# Fitting a small binder to YhbY

The surface this binder covered on YhbY, a ribosome assembly RNA-binding protein from a Coxiellaceae bacterium, was largely acidic. Glutamates lined its first helix, more carboxylates gathered around its tail, and between them lay a patch of leucines and a tyrosine.

The target: MNKHELLELRRECHHLKPVIWLGNQGYTDAVAAEIERALDSHELIKIKVNTADKAERDSLANHLCESHHAELIQRIGQTVCIYRESGDNE

The starting 68-residue minibinder: SQETRDLIDEFVRLIKRDPAEGERFFAENNFDNLLILYLKRLVRVTAKHSPALVPVAKARLEAKLAAQ

The predicted pose of the binder on its target:
Amino acid sequence: MNKHELLELRRECHHLKPVIWLGNQGYTDAVAAEIERALDSHELIKIKVNTADKAERDSLANHLCESHHAELIQRIGQTVCIYRESGDNE
Amino acid sequence: SQETRDLIDEFVRLIKRDPAEGERFFAENNFDNLLILYLKRLVRVTAKHSPALVPVAKARLEAKLAAQ
């Protein structure tokens, strides 16, 4: 992804509604399955991470991208936007 | 915007289900002003599910890239 495309997605993230909310139970297998379905459906998704600790939010954002092979687009407050191309395998 | 994101998402859902339904949705809605990455998705999904729309999708992507 080039710099212009990244900047476009970062601007887009400000306008998106979150599709997944991570609550006090954190990153579970059920949440991981939801994230997989959301990436396949939308490619660019916003995830609300409801923790007060910024370091925990940053660590979780990195874990989400690594686990789901997604690019980190932007962190906005308590949300994170991640991107992955949907494959043609469907 | 959320509106253009919802538009591309709905198109992809429809064309995977039934290419004719996706093609009708494309004709009935405004696909102007999509982000480059949404246009790239449009090209990918039409190549797989509705080859008739590929030339239109590619022309939109090329026009957007040329305007940069």

Every structure and binding outcome here was computed, and none was measured. Each round changed the best design so far, the incumbent.

## The acidic cluster by the tail

Round 1 made the changes R41D and R44E in the binder's third helix. Arg41 had hydrogen-bonded to the backbone of target Asp40 and Ser41 and formed a salt bridge with Glu43, while Arg44 had bridged Glu43 and Glu85. Predicted binding went sharply downward. No reliable pose emerged, probably because carboxylates now faced carboxylates.

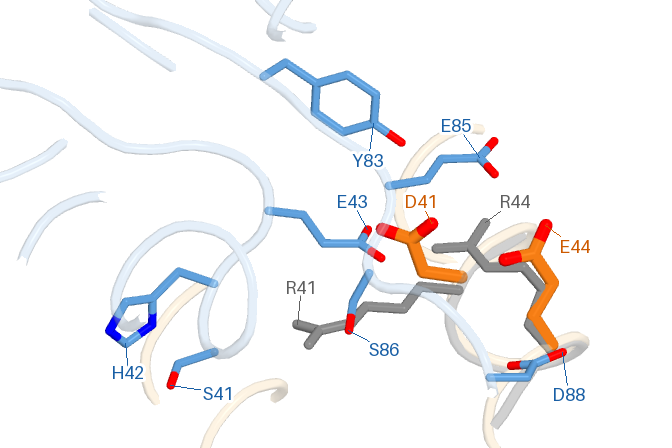
R41D and R44E, laid onto the earlier pose near target Glu43 and Glu85, with old side chains gray, new ones orange and target residues blue. These views use one predicted model apiece and draw its polar contacts as dashes; the text goes by what most predictions agree on, which may be fewer bonds.

Round 2 tried R41L and R44K at those same arginines, plus D9K at a first-helix aspartate that had hydrogen-bonded to target His42. The complex was predicted to form far less readily. Its arrangement was uncertain; leucine's inability to supply Arg41's polar bonds was one plausible cause.

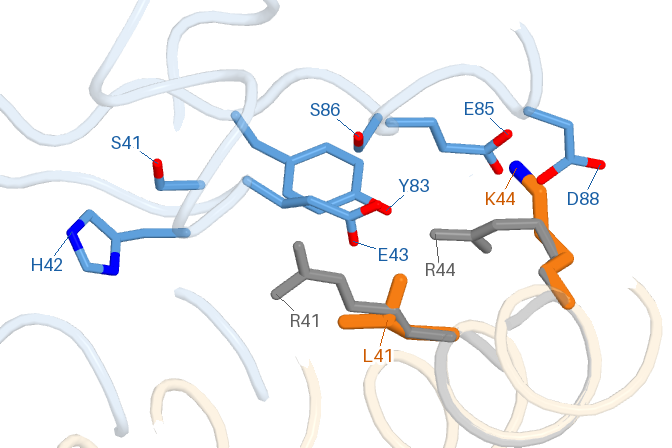
R41L and R44K, laid onto the earlier pose near target Ser41, Glu43 and Glu85.

## The leucine patch and its charged borders

Round 3 brought L35F and L37F. Binder Leu35, in a loop, had rested against target Glu8 and Glu12, and Leu37, in the third helix, against Met1, Glu5 and Leu9. Predicted affinity improved, and this became the incumbent. Phe35 kept the same partners, while Phe37 reached target Leu9, Glu12, Leu44 and Tyr83. The ring may have filled that patch better, though neither change was tested alone.

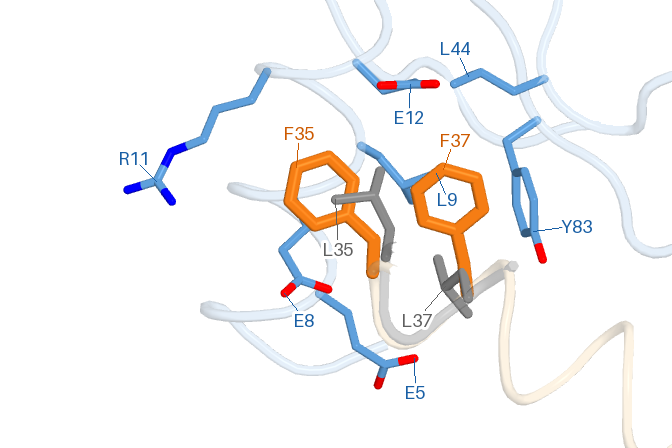
L35F and L37F among target Glu8, Leu9, Glu12, Leu44 and Tyr83.

Round 4 tested R41D alone, replacing an arginine that by now also paired with target Asp88. The direction for modelled binding was steeply downward. No dependable pose remained, suggesting that a single charge reversal facing target Glu43 could upset the whole interface.

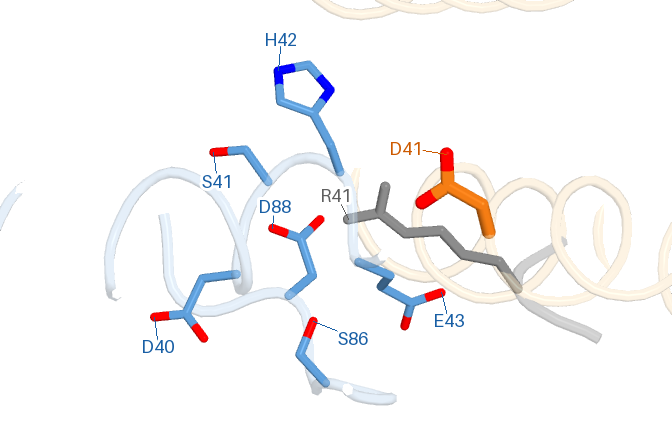
R41D beside target Asp40, Ser41, Glu43 and Asp88.

Round 5 combined I36K and F37H. Binder Ile36 had touched target Glu5 and Glu8, while Phe37 had covered the leucine patch. With these changes, the complex was expected to form less readily. Lys36 gained a salt bridge to Glu8, but His37 touched only Leu9 and Tyr83. A smaller, more polar ring perhaps suited that greasy surface less well.

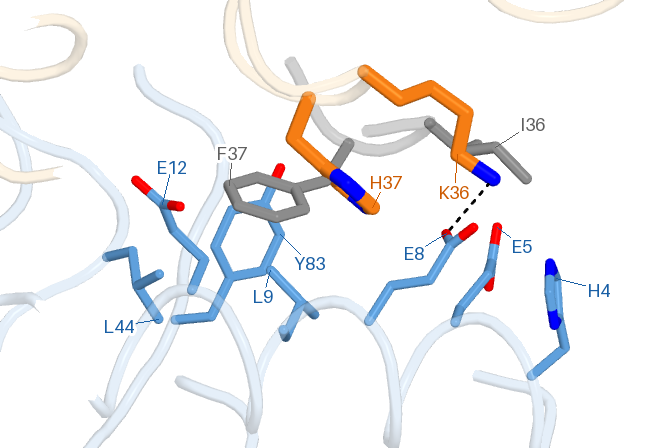
I36K and F37H near target Glu8, Leu9, Leu44 and Tyr83.

Round 6 made R5G, D9N and F37W. Binder Arg5, in the first helix, had leaned on target Leu16 and His42 and bonded to the Leu44 backbone; Asp9 had held His42, and Phe37 the patch. Predicted affinity fell far below the incumbent's. There was no trustworthy pose to inspect, but glycine could have loosened the helix, or tryptophan crowded the patch.

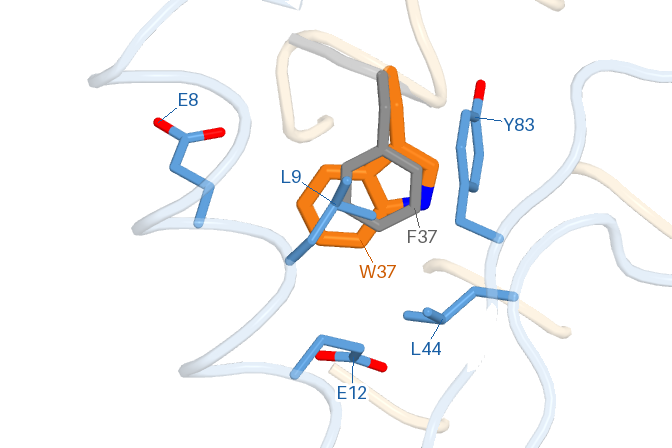
F37W against target Leu9, Leu44 and Tyr83.

Round 7 was R44A, at the arginine then bridging target Glu43, Glu85 and Asp88. Computed binding moved strongly downward. Alanine made no lasting contact, and binder Arg41 lost its bridge to Asp88 too. The acidic cluster apparently favored a long, positive side chain here.

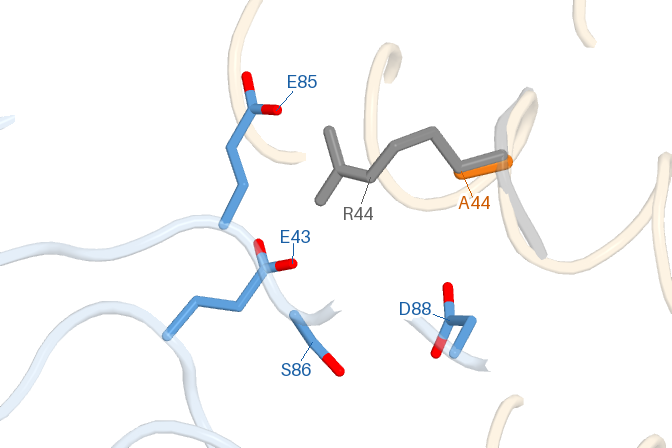
R44A facing target Glu43, Glu85 and Asp88.

## Around target Glu12 and Leu16, and a binder loop

Round 8 introduced R5P, where binder Arg5 had contacted target Leu16, His42 and the Leu44 backbone. The complex was predicted to form more readily, so proline was carried forward. Pro5 gave up the backbone hydrogen bond and nestled against Glu12 and Leu16. Compact nonpolar packing may have compensated, and proline is often tolerated near the start of a helix.

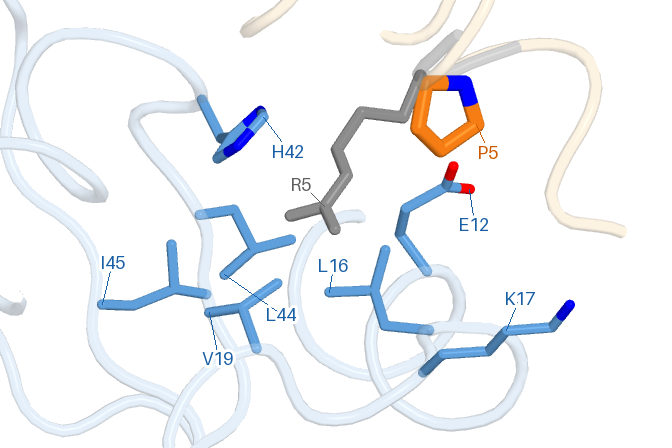
R5P near target Glu12, Leu16, His42 and Leu44.

Round 9 made D32A, in a binder loop position with no persistent target contact. Predicted affinity showed a large decline. Ala32 made no contact either, while binder Lys16 and Lys48 lost or shifted their holds on the target's tail. The contacts did not explain so large an effect; the aspartate may have helped shape its loop.

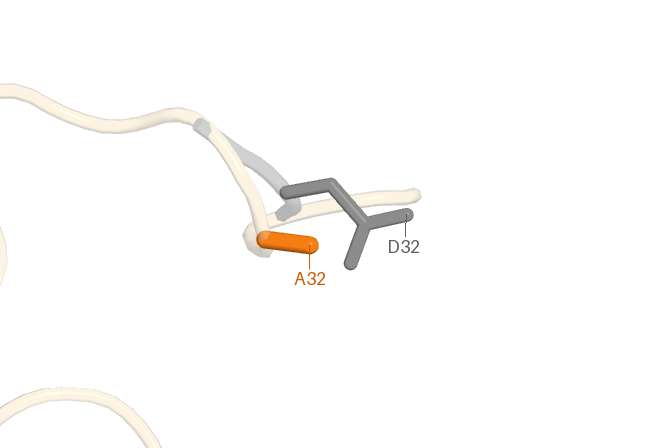
D32A, with no target residue close enough to draw.

Round 10 paired P5Q with Y38Q. Binder Pro5 had touched target Glu12 and Leu16, and Tyr38, in the third helix, had both lain against Glu12 and hydrogen-bonded to it. Modelled binding turned sharply downward. Gln5 bonded to the backbone of target His42 and Leu44. Gln38 kept the bond to Glu12 but lost the packing, hinting that the ring mattered.

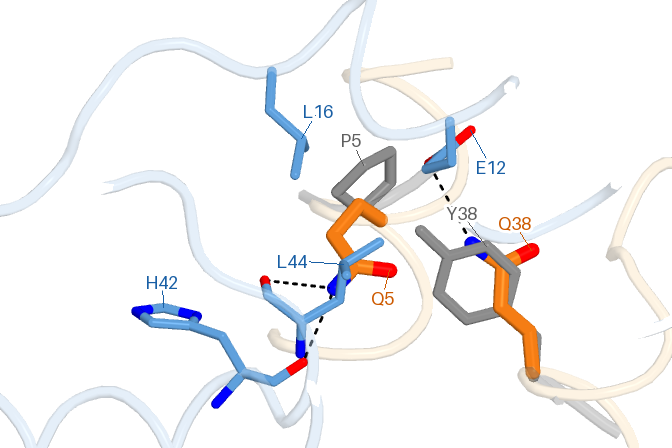
P5Q and Y38Q beside target Glu12, Leu16, His42 and Leu44.

Round 11 combined P5Q, at that same proline, with I36S and E62A. Binder Ile36 had held target Glu8 through its own backbone, and Glu62, in the fourth helix, had no stable target partner. The complex was expected to form more readily, and all three changes entered the incumbent.

Gln5 lay against target Leu16 and His42 and bonded to the Leu44 backbone, Ser36 added a side-chain hydrogen bond to Glu8, and Ala62 stayed out of contact. The new bonds plausibly helped, though no single change could take credit. Since Gln5 was acceptable here, Y38Q became the likelier cause of the previous decline.

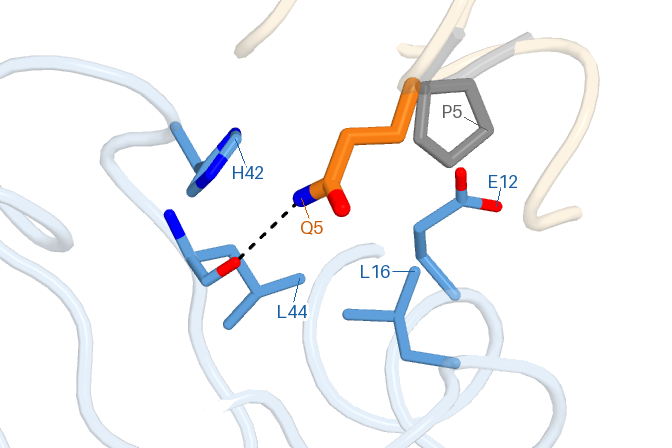
P5Q among target Glu12, Leu16, His42 and Leu44.

## The glutamate-lined helix and the tail

Round 12 made F35P and P51A. Binder Phe35 had rested on target Glu8 and Glu12, while Pro51, in the fourth helix, had no regular contact. Computed affinity declined from the incumbent's. Pro35 kept those partners and Ala51 gained none, but binder Tyr38 lost its hydrogen bond to Glu12, perhaps because proline reshaped the preceding loop.

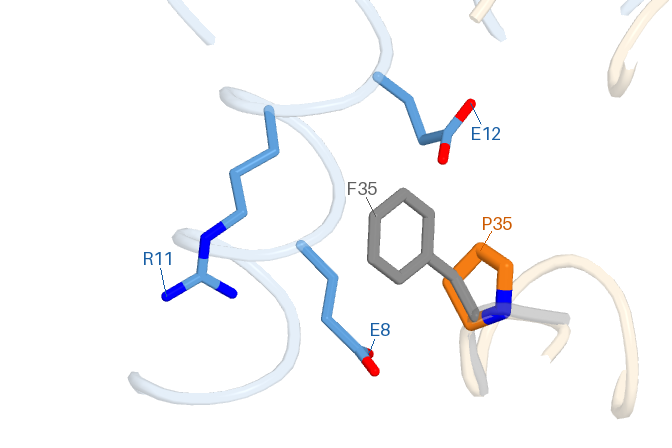
F35P beside target Glu8, Arg11 and Glu12.

Round 13 brought R41K and K48R. Binder Arg41 had engaged target Asp40, Ser41, Glu43 and Asp88, and Lys48, further along the helix, had touched Asn89. Predicted binding headed downward. Arg48 bonded to the Asp88 backbone; Lys41 still reached Ser41 and Glu43 but lacked the salt bridges and the Asp40 bond. Charge alone seemed a poor substitute for arginine's broad array of hydrogen-bond donors.

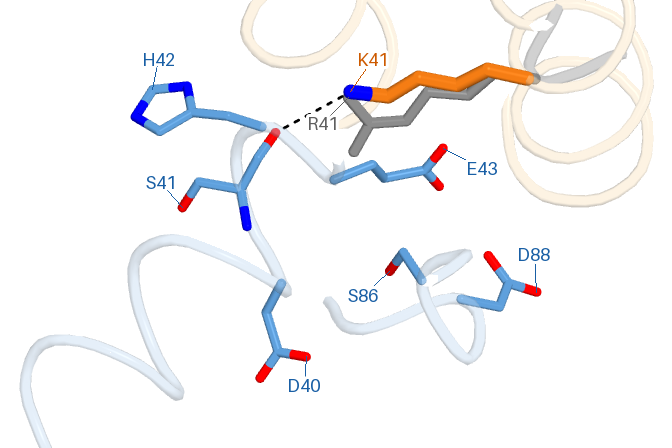
R41K near target Asp40, Ser41, Glu43 and Asp88.

Round 14 tried Y38R and K64R. Binder Tyr38 had held target Glu12, and Lys64, in the fourth helix, had only grazed Glu8. The modelled complex formed less readily. Arg38 made a salt bridge with Glu12 and Arg64 with Glu8, yet these apparently did not repay the loss of tyrosine's packing.

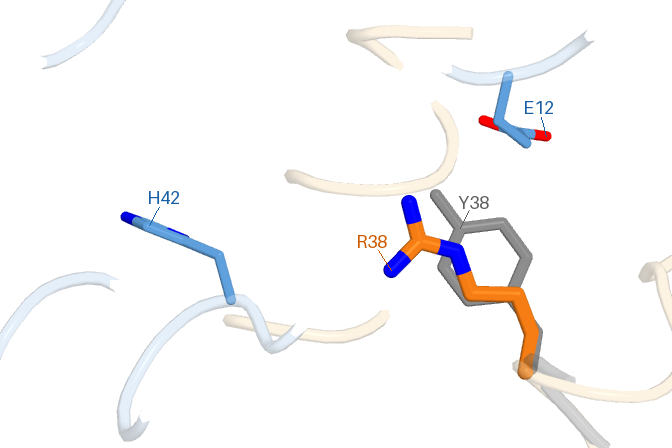
Y38R beside target Glu12 and His42.

Round 15 joined Q5H to Y38L, at the binder glutamine contacting target Leu16, His42 and Leu44 and the tyrosine holding Glu12. Predicted affinity dropped far below the incumbent's. His5 preserved glutamine's contacts and added packing against Leu44, whereas Leu38 had no sustained contact. Suspicion again fell on losing the tyrosine, although it was never changed alone.

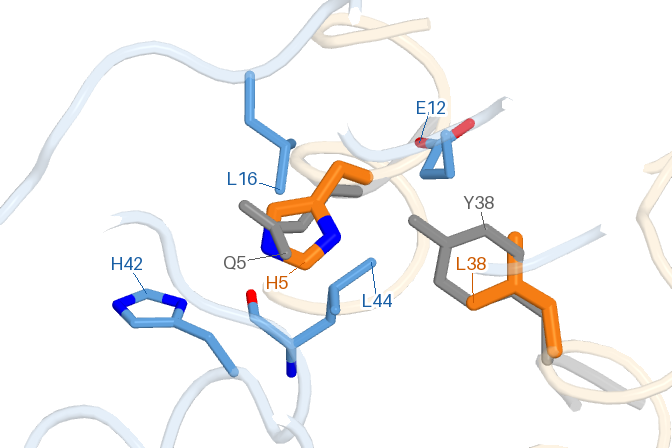
Q5H and Y38L near target Glu12, Leu16, His42 and Leu44.

Round 16 was R44N, at the arginine bridging target Glu43 and Glu85. The direction of expected binding was downward. Asn44 merely brushed Glu85 and Asn89, presumably lacking both the reach and the charge to engage the cluster.

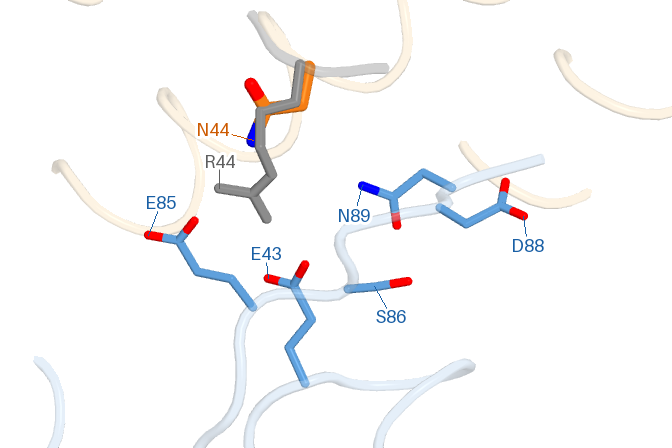
R44N facing target Glu43, Glu85 and Asn89.

Round 17 made F35R, R44D and V45R. Binder Phe35 had touched target Glu8 and Glu12, Arg44 had bridged Glu43 and Glu85, and Val45 had leaned on Asp88. The complex was predicted to form far less readily. No convincing pose emerged. Repulsion between binder Asp44 and the acidic cluster was a likely contributor, though the other changes could have added to the loss.

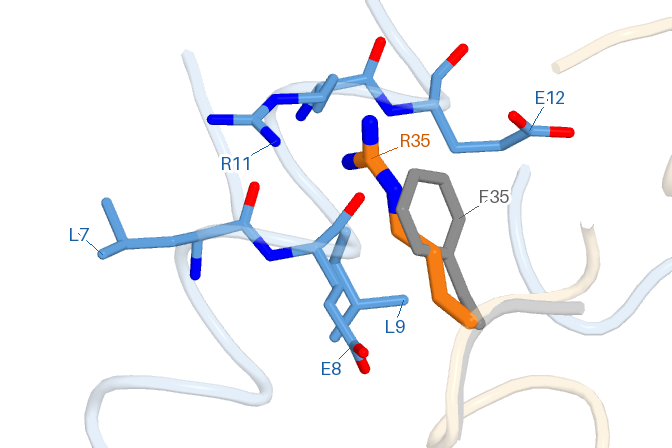
F35R beside target Glu8, Arg11 and Glu12.

## The whole interface

The best design came from round 11. It carried R5Q, L35F, I36S, L37F and E62A, and its predicted binding was far better than the starting design's.

Its sequence: SQETQDLIDEFVRLIKRDPAEGERFFAENNFDNLFSFYLKRLVRVTAKHSPALVPVAKARLAAKLAAQ

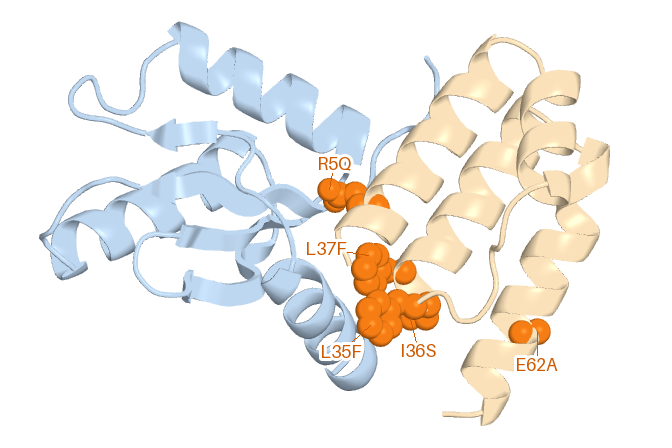
The final complex, with the target pale blue, the binder pale orange and side chains that differ from the start as orange spheres.

So what did this target want? The predictions favored arginines at binder positions 41 and 44, facing the cluster of target Glu43, Glu85 and Asp88. They favored phenylalanine at 37 on the leucine patch, introduced together with phenylalanine at 35, and tyrosine at 38 to both cover and hydrogen-bond to target Glu12. Binder position 5 accepted proline or glutamine against target Leu16, serine at 36 offered a hydrogen bond to Glu8, and aspartate at 9 kept one to His42, though the last two were never tested alone.

The predictions disfavored acidic or shortened side chains at 41 and 44, and every design that replaced Tyr38. They also argued against assuming that extra positive charge must help on an acidic target, or that a residue without target contacts, such as binder Asp32, is free to change.